Biochemist: This site on a muconolactone isomerase domain-containing protein from Corynebacterium mixes greasy side chains with arginines and polar loops. How does a nanobody cover the grease while satisfying the polar groups?

The target sequence: MSNPYLVIIRATTPDDMDPEVRADLLQRTRDMLPAGFYQVVGQRSVAGILETEDIDAWVAQLPLAPWAEVEVTALRQR

The starting nanobody: QVQLVESGGGLVQTGDSLRLSCAASGRTSSLDVMGWFRQAPGKERELVAAIFIGWDTTYYADFAKGRFTISRDNAKNMLYLRMSSLKPEDTAVYYCAAARDYGNLARARSYDYWGQGTQVTVSS

Modelled complex:
Amino acid sequence: MSNPYLVIIRATTPDDMDPEVRADLLQRTRDMLPAGFYQVVGQRSVAGILETEDIDAWVAQLPLAPWAEVEVTALRQR
Amino acid sequence: QVQLVESGGGLVQTGDSLRLSCAASGRTSSLDVMGWFRQAPGKERELVAAIFIGWDTTYYADFAKGRFTISRDNAKNMLYLRMSSLKPEDTAVYYCAAARDYGNLARARSYDYWGQGTQVTVSS
């Protein structure tokens, strides 16, 4: 059973990361995001709603995970 | 403070490609977005392309889509604009710009820092 989460993902890649590696990690991570994620102004973050059966597993599978700060808030339908 | 210095402009022919560079120095860790603007004689500055730092989310003006590519090199604090299929109407002074916080990418007033510009002239 899937549950909805508000997810905010801040990119924290180090300045000295190989540019091609960084670009690949970002793109592979974007490919996991559902439609409707937004660029957050002023926080180097993207944000959106994710529905998943296991939020911890989803976060752990992000290619960017070692170089990201992920905030997760569970949601309920009103 | 942040200093921005553009380079790579010049005289080229219709159909040519050109890469502009912008070196950023100073307190660059506070920047949220960088972009390229251009200004032809007698016209207002207009956005060409912008990139959000972190996720590298990009935005292009309609005239640039498919022809221009914005990119960054984090390690070197460099911003690039690769322009291809250049046309005489691309003739302008090109400016590098950066902002700490920003809500409207296309408004020049939203950018805190500006370079002095580099001239691009495309002959027919």

Structural biologist: Numbering runs sequentially along each chain, with no antibody scheme. All structures and binding effects here are computed and may be mistaken. Each step changes the nanobody and is compared with the reference, the best design so far.

Biochemist: In CDR3, Y102 grazes target V41 and G103 has no steady contact. Can I order Y102→S with G103→A without losing binding?

Structural biologist: Yes, predicted binding improves, and this becomes the reference. S102 and A103 both just brush V41, which hardly explains the gain, and neither swap can take sole credit.

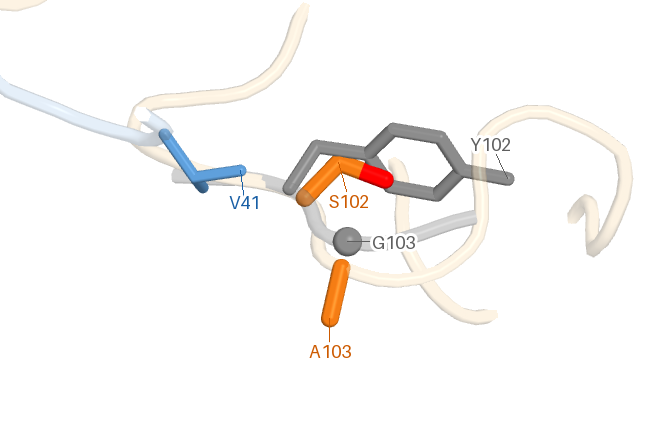
Y102→S and G103→A beside V41, with old side chains gray, new ones orange and target residues blue. Throughout, dashed lines are the polar contacts of just the one model drawn; the text follows the consensus of the predictions, so the two can differ.

Biochemist: D101, also in CDR3, skims target V41 and G42. Can D101→I out-bind the reference?

Structural biologist: No, it is predicted to fall far short. Isoleucine packs against G42, while framework N74 loses contact with target D15. A branched, greasy group may crowd this loop.

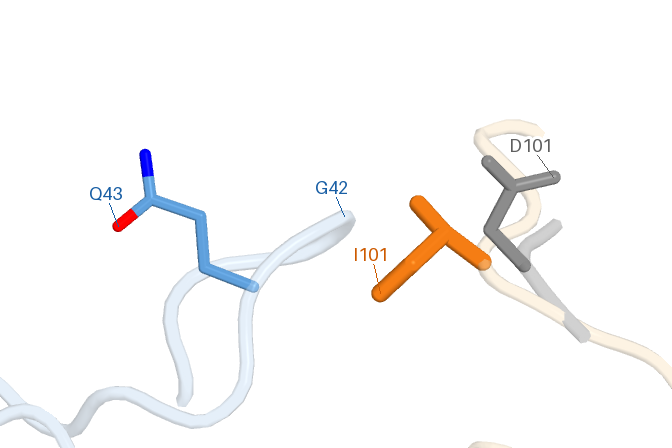
D101→I near target G42 and Q43, with the old binder laid onto the new pose.

Biochemist: The backbone of CDR1's L31 hydrogen-bonds to target R44, and CDR2's T57 bonds to and packs against target Q39. Would L31→M with T57→A make the complex more or less stable?

Structural biologist: Much less stable in the prediction, with no reliable pose. Alanine lacks the hydroxyl for Q39, a plausible cost, though methionine may contribute.

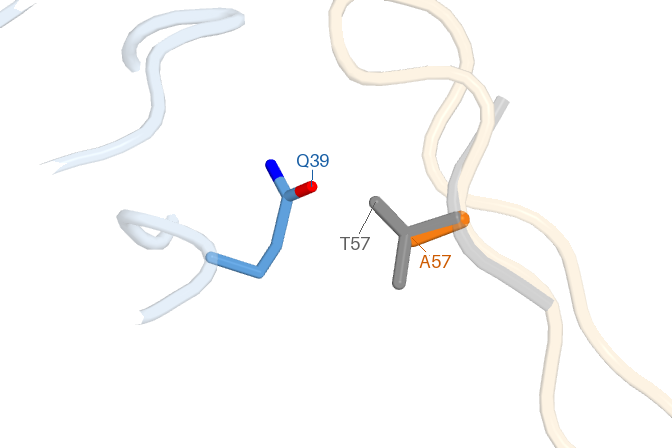
T57→A near target Q39, with the variant laid onto the earlier design's pose.

Biochemist: CDR1's D32 rests on target G42 and hydrogen-bonds to its backbone; CDR2's Y59 grazes target Q39. Is D32→G with Y59→P safe to order?

Structural biologist: No, expected binding drops sharply, and no convincing complex emerges. Glycine removes the bonding carboxylate, and proline could distort the backbone. Either might be responsible.

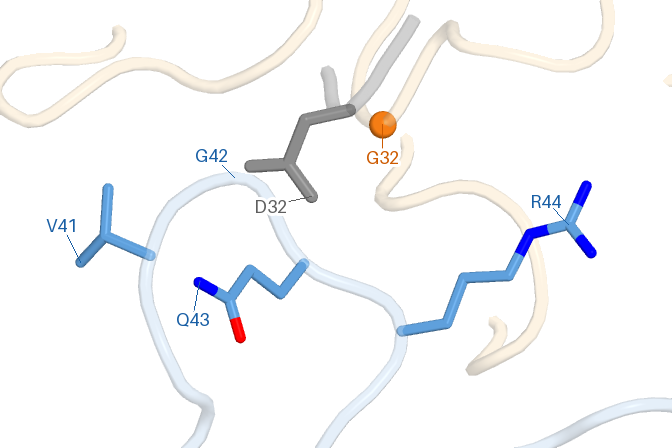
D32→G beside target V41, G42, Q43 and R44.

Biochemist: I53 in CDR2 leans on target R44. Can I53→V beat the reference?

Structural biologist: No, the prediction is about a tie, so isoleucine stays. Valine still packs against R44, suggesting the extra carbon adds little. The contact between N74 and target D15 goes without evident cost.

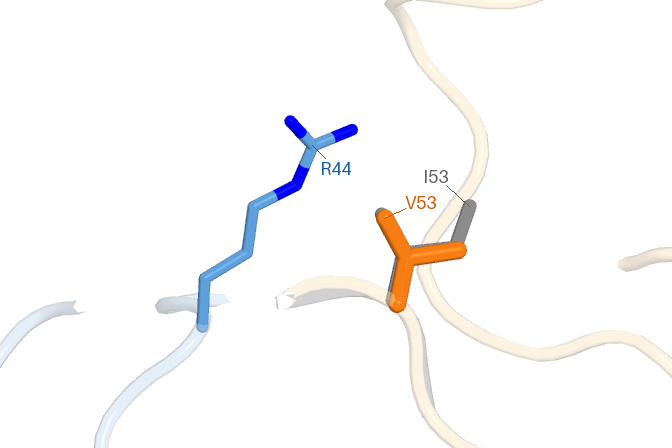
I53→V beside target R44.

Biochemist: CDR2's W55 sits among target I9, A11, L26, T29, R30, L33, S45, V46 and L64. Its side chain hydrogen-bonds to the I9 backbone, and its backbone to R30. What does W55→F do to stability?

Structural biologist: The modelled complex is less stable. Phenylalanine keeps the R30 bond but loses the I9 bond and the packing against L26, T29, R30 and L33. The smaller ring probably underfills the pocket, and it has no NH to donate.

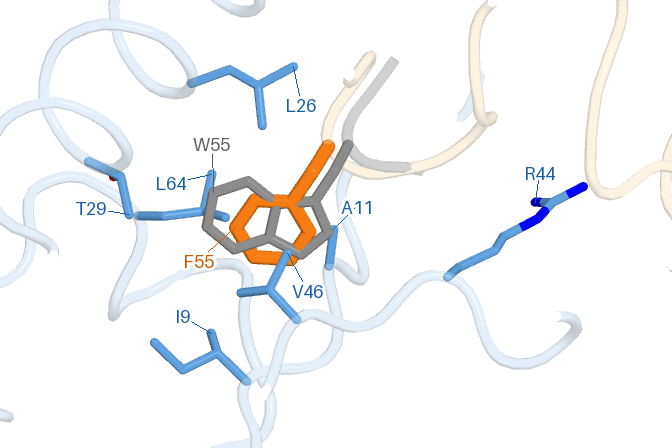
W55→F among target I9, A11, L26, T29, R44, V46 and L64.

Biochemist: Can I order W55→Y, in that same pocket, without worry?

Structural biologist: No, predicted binding falls steeply, with no trustworthy pose. Tyrosine's hydroxyl sits differently from the indole NH and may be buried without a partner, which would explain its faring worse than phenylalanine.

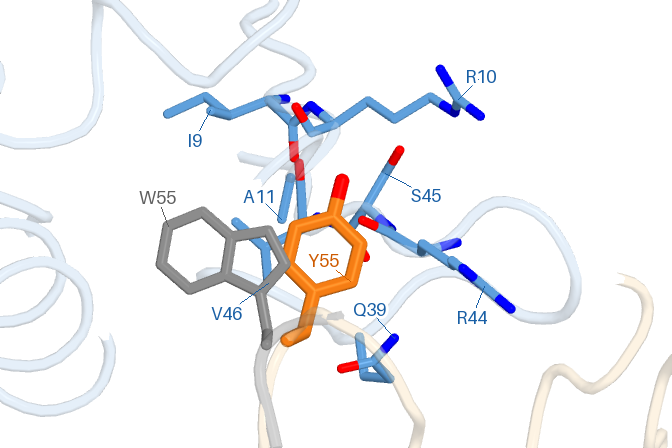
W55→Y laid onto the earlier design's pose, near target I9, R10, A11, Q39 and R44 to V46.

Biochemist: CDR1's S29 bonds through its backbone to target R44, and CDR3's R100 brushes target G42. Can S29→P with R100→V out-bind the reference?

Structural biologist: No, it is computed to fall far behind, and its placement is uncertain. Proline may bend CDR1 away from R44, or arginine may support CDR3; the pair cannot tell us which.

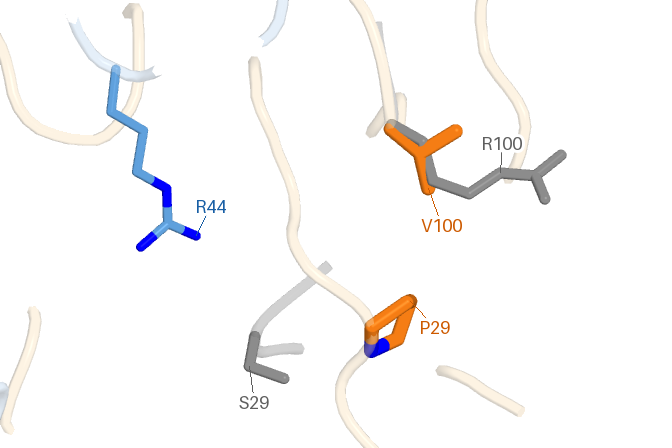
S29→P and R100→V laid onto the earlier design's pose, with target R44.

Biochemist: Back to D101 and its light touch on target V41 and G42. More or less stable with D101→G?

Structural biologist: About equally stable by prediction, so aspartate stays. Glycine skims the same residues, and N74 again leaves target D15. The charge seems dispensable, so isoleucine's trouble was probably its bulk or shape.

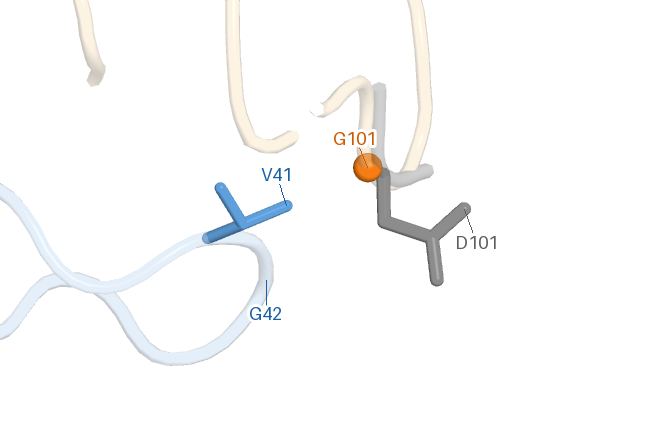
D101→G beside target V41 and G42.

Biochemist: CDR2's G54 makes a backbone hydrogen bond to target R22, next to W55 in its pocket. Would binding survive G54→A with W55→F?

Structural biologist: It is expected to drop badly. A54 packs against target R44 and loses the R22 bond. F55 loses what it did before, plus target A11, while I53 and N74 lose their packing too. This is worse than W55→F alone, so the added methyl probably shifts the loop.

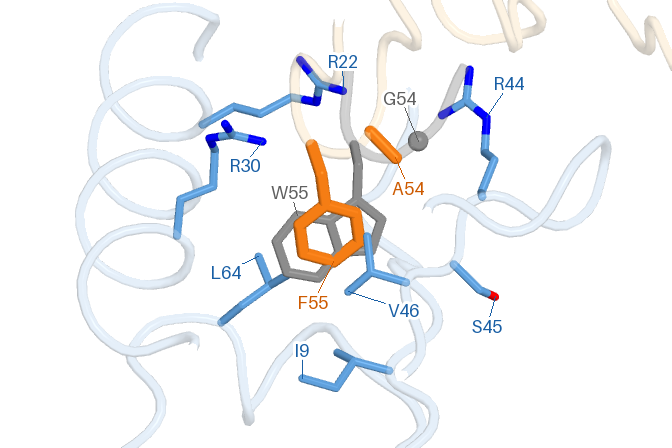
G54→A and W55→F among target I9, R22, R30, R44, S45, V46 and L64.

Biochemist: Can I53→L, at the position leaning on target R44, out-bind the reference?

Structural biologist: Yes, the prediction says it can, and it becomes the reference. Leucine barely reaches R44, but nanobody D32 gains a hydrogen bond to that residue's backbone. Isoleucine and valine both branch close to the main chain; moving the branch outward may let R44 settle toward D32.

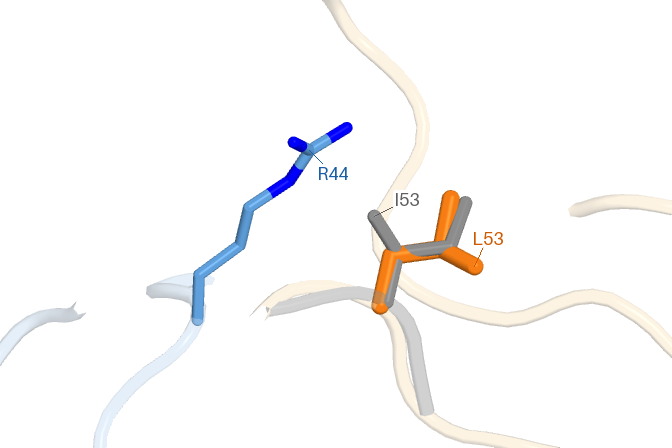
I53→L beside target R44.

Biochemist: S29 now only grazes target R44, as S102 does target V41. How stable is the complex with S29→F and S102→P?

Structural biologist: Far less stable, as modelled. Neither new residue holds a steady contact. W55 gains a bond to R44's backbone, but D32 loses its own, and nanobody R72 comes near target R22. That suggests a shifted fit with charge repulsion, from either swap or both.

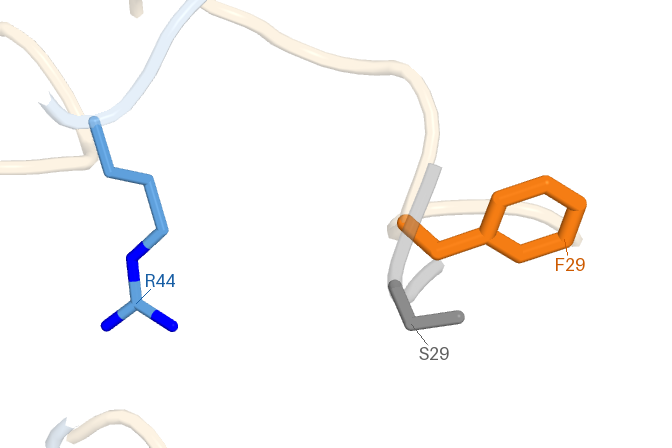
S29→F near target R44.

Biochemist: Can I safely order G54→L, where the backbone bonds to target R22?

Structural biologist: No, predicted binding drops sharply, leaving no dependable pose. As the alanine variant hinted, this turn may lack room for a side chain or need glycine's backbone freedom.

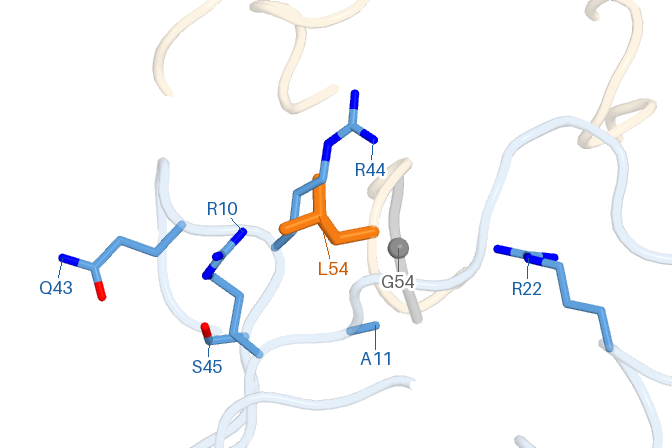
G54→L laid onto the earlier design's pose, near target R10, A11, R22 and Q43 to S45.

Biochemist: CDR2's F52 lies against target Q39. Can F52→W outdo the reference?

Structural biologist: No, it is predicted to fall well short. Tryptophan still packs against Q39, but nanobody T57 no longer does. The larger ring may displace its neighbor.

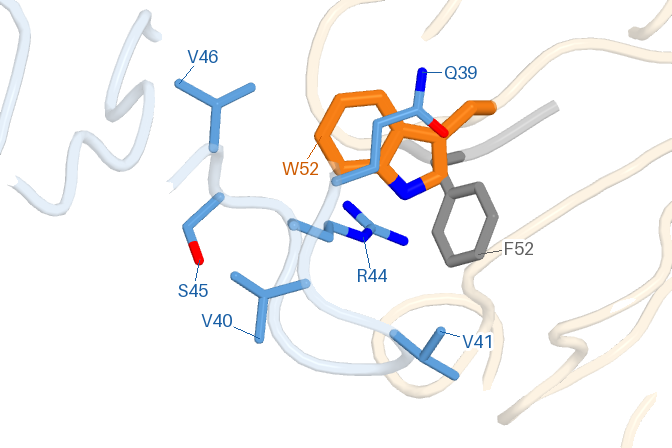
F52→W near target Q39 to V41 and R44 to V46.

Biochemist: L53 brushes target R44, and CDR2's D56 forms a salt bridge with target R22. More or less stable with L53→Y and D56→V?

Structural biologist: Much less stable computationally, with no credible pose. Valine cannot pair with the arginine's charge, and tyrosine may crowd R44, but their effects are inseparable here.

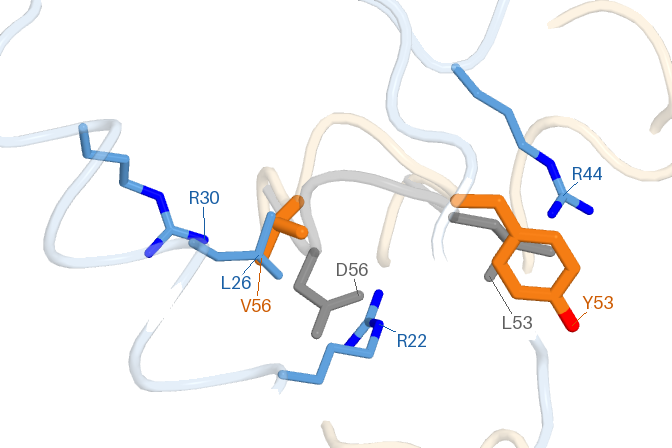
L53→Y and D56→V laid onto the earlier design's pose, near target R22, L26, R30 and R44.

Biochemist: L31 has its backbone bond to target R44, and T57 its bond and packing with target Q39. Can I order L31→F with T57→M without losing binding?

Structural biologist: No, expect a large drop. F31 keeps the backbone bond, while M57 packs against target R30 and Q39 without hydrogen bonding. D32 loses its bond to R44, and W55 its contact with target L33. Extra grease apparently cannot repay those losses, though either swap could be at fault.

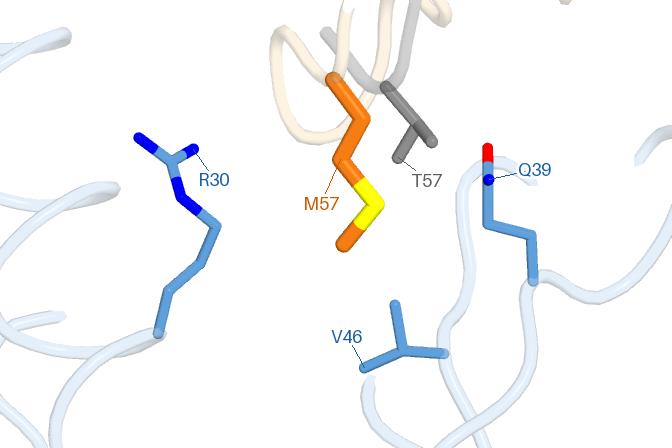
T57→M near target R30, Q39 and V46.

Biochemist: Which design is best overall?

Structural biologist: The one carrying Y102→S, G103→A and I53→L. Its interface is confidently modelled, and its predicted binding is far better than the start's.

Its sequence: QVQLVESGGGLVQTGDSLRLSCAASGRTSSLDVMGWFRQAPGKERELVAAIFLGWDTTYYADFAKGRFTISRDNAKNMLYLRMSSLKPEDTAVYYCAAARDSANLARARSYDYWGQGTQVTVSS

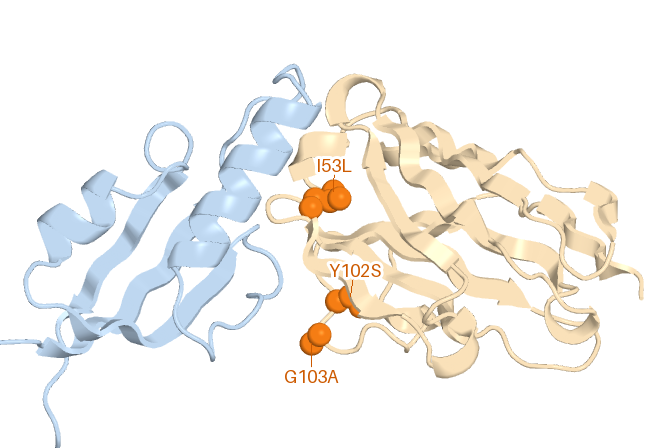
The whole final complex, target pale blue and nanobody pale orange, with side chains that differ from the start as orange spheres.

Biochemist: So what does this target want?

Structural biologist: The predictions favor an interface carried by CDR2: tryptophan at 55 to fill the pocket and bond to target I9, glycine at 54, phenylalanine at 52 and leucine at 53. Around these, they favor keeping D56 for target R22, T57 for target Q39 and D32 for the target's G42 and R44 backbone, although those residues changed only in paired swaps. Backbone bonds from L31 to target R44 and from A75 to target D15 complete the grip, and the small S102 and A103 suit CDR3 as a pair.

They argue against smaller rings at 55, a side chain at 54, a bigger ring at 52 and branched bulk at 101. More tentatively, avoid introducing prolines or trading the polar contacts around the pocket for grease.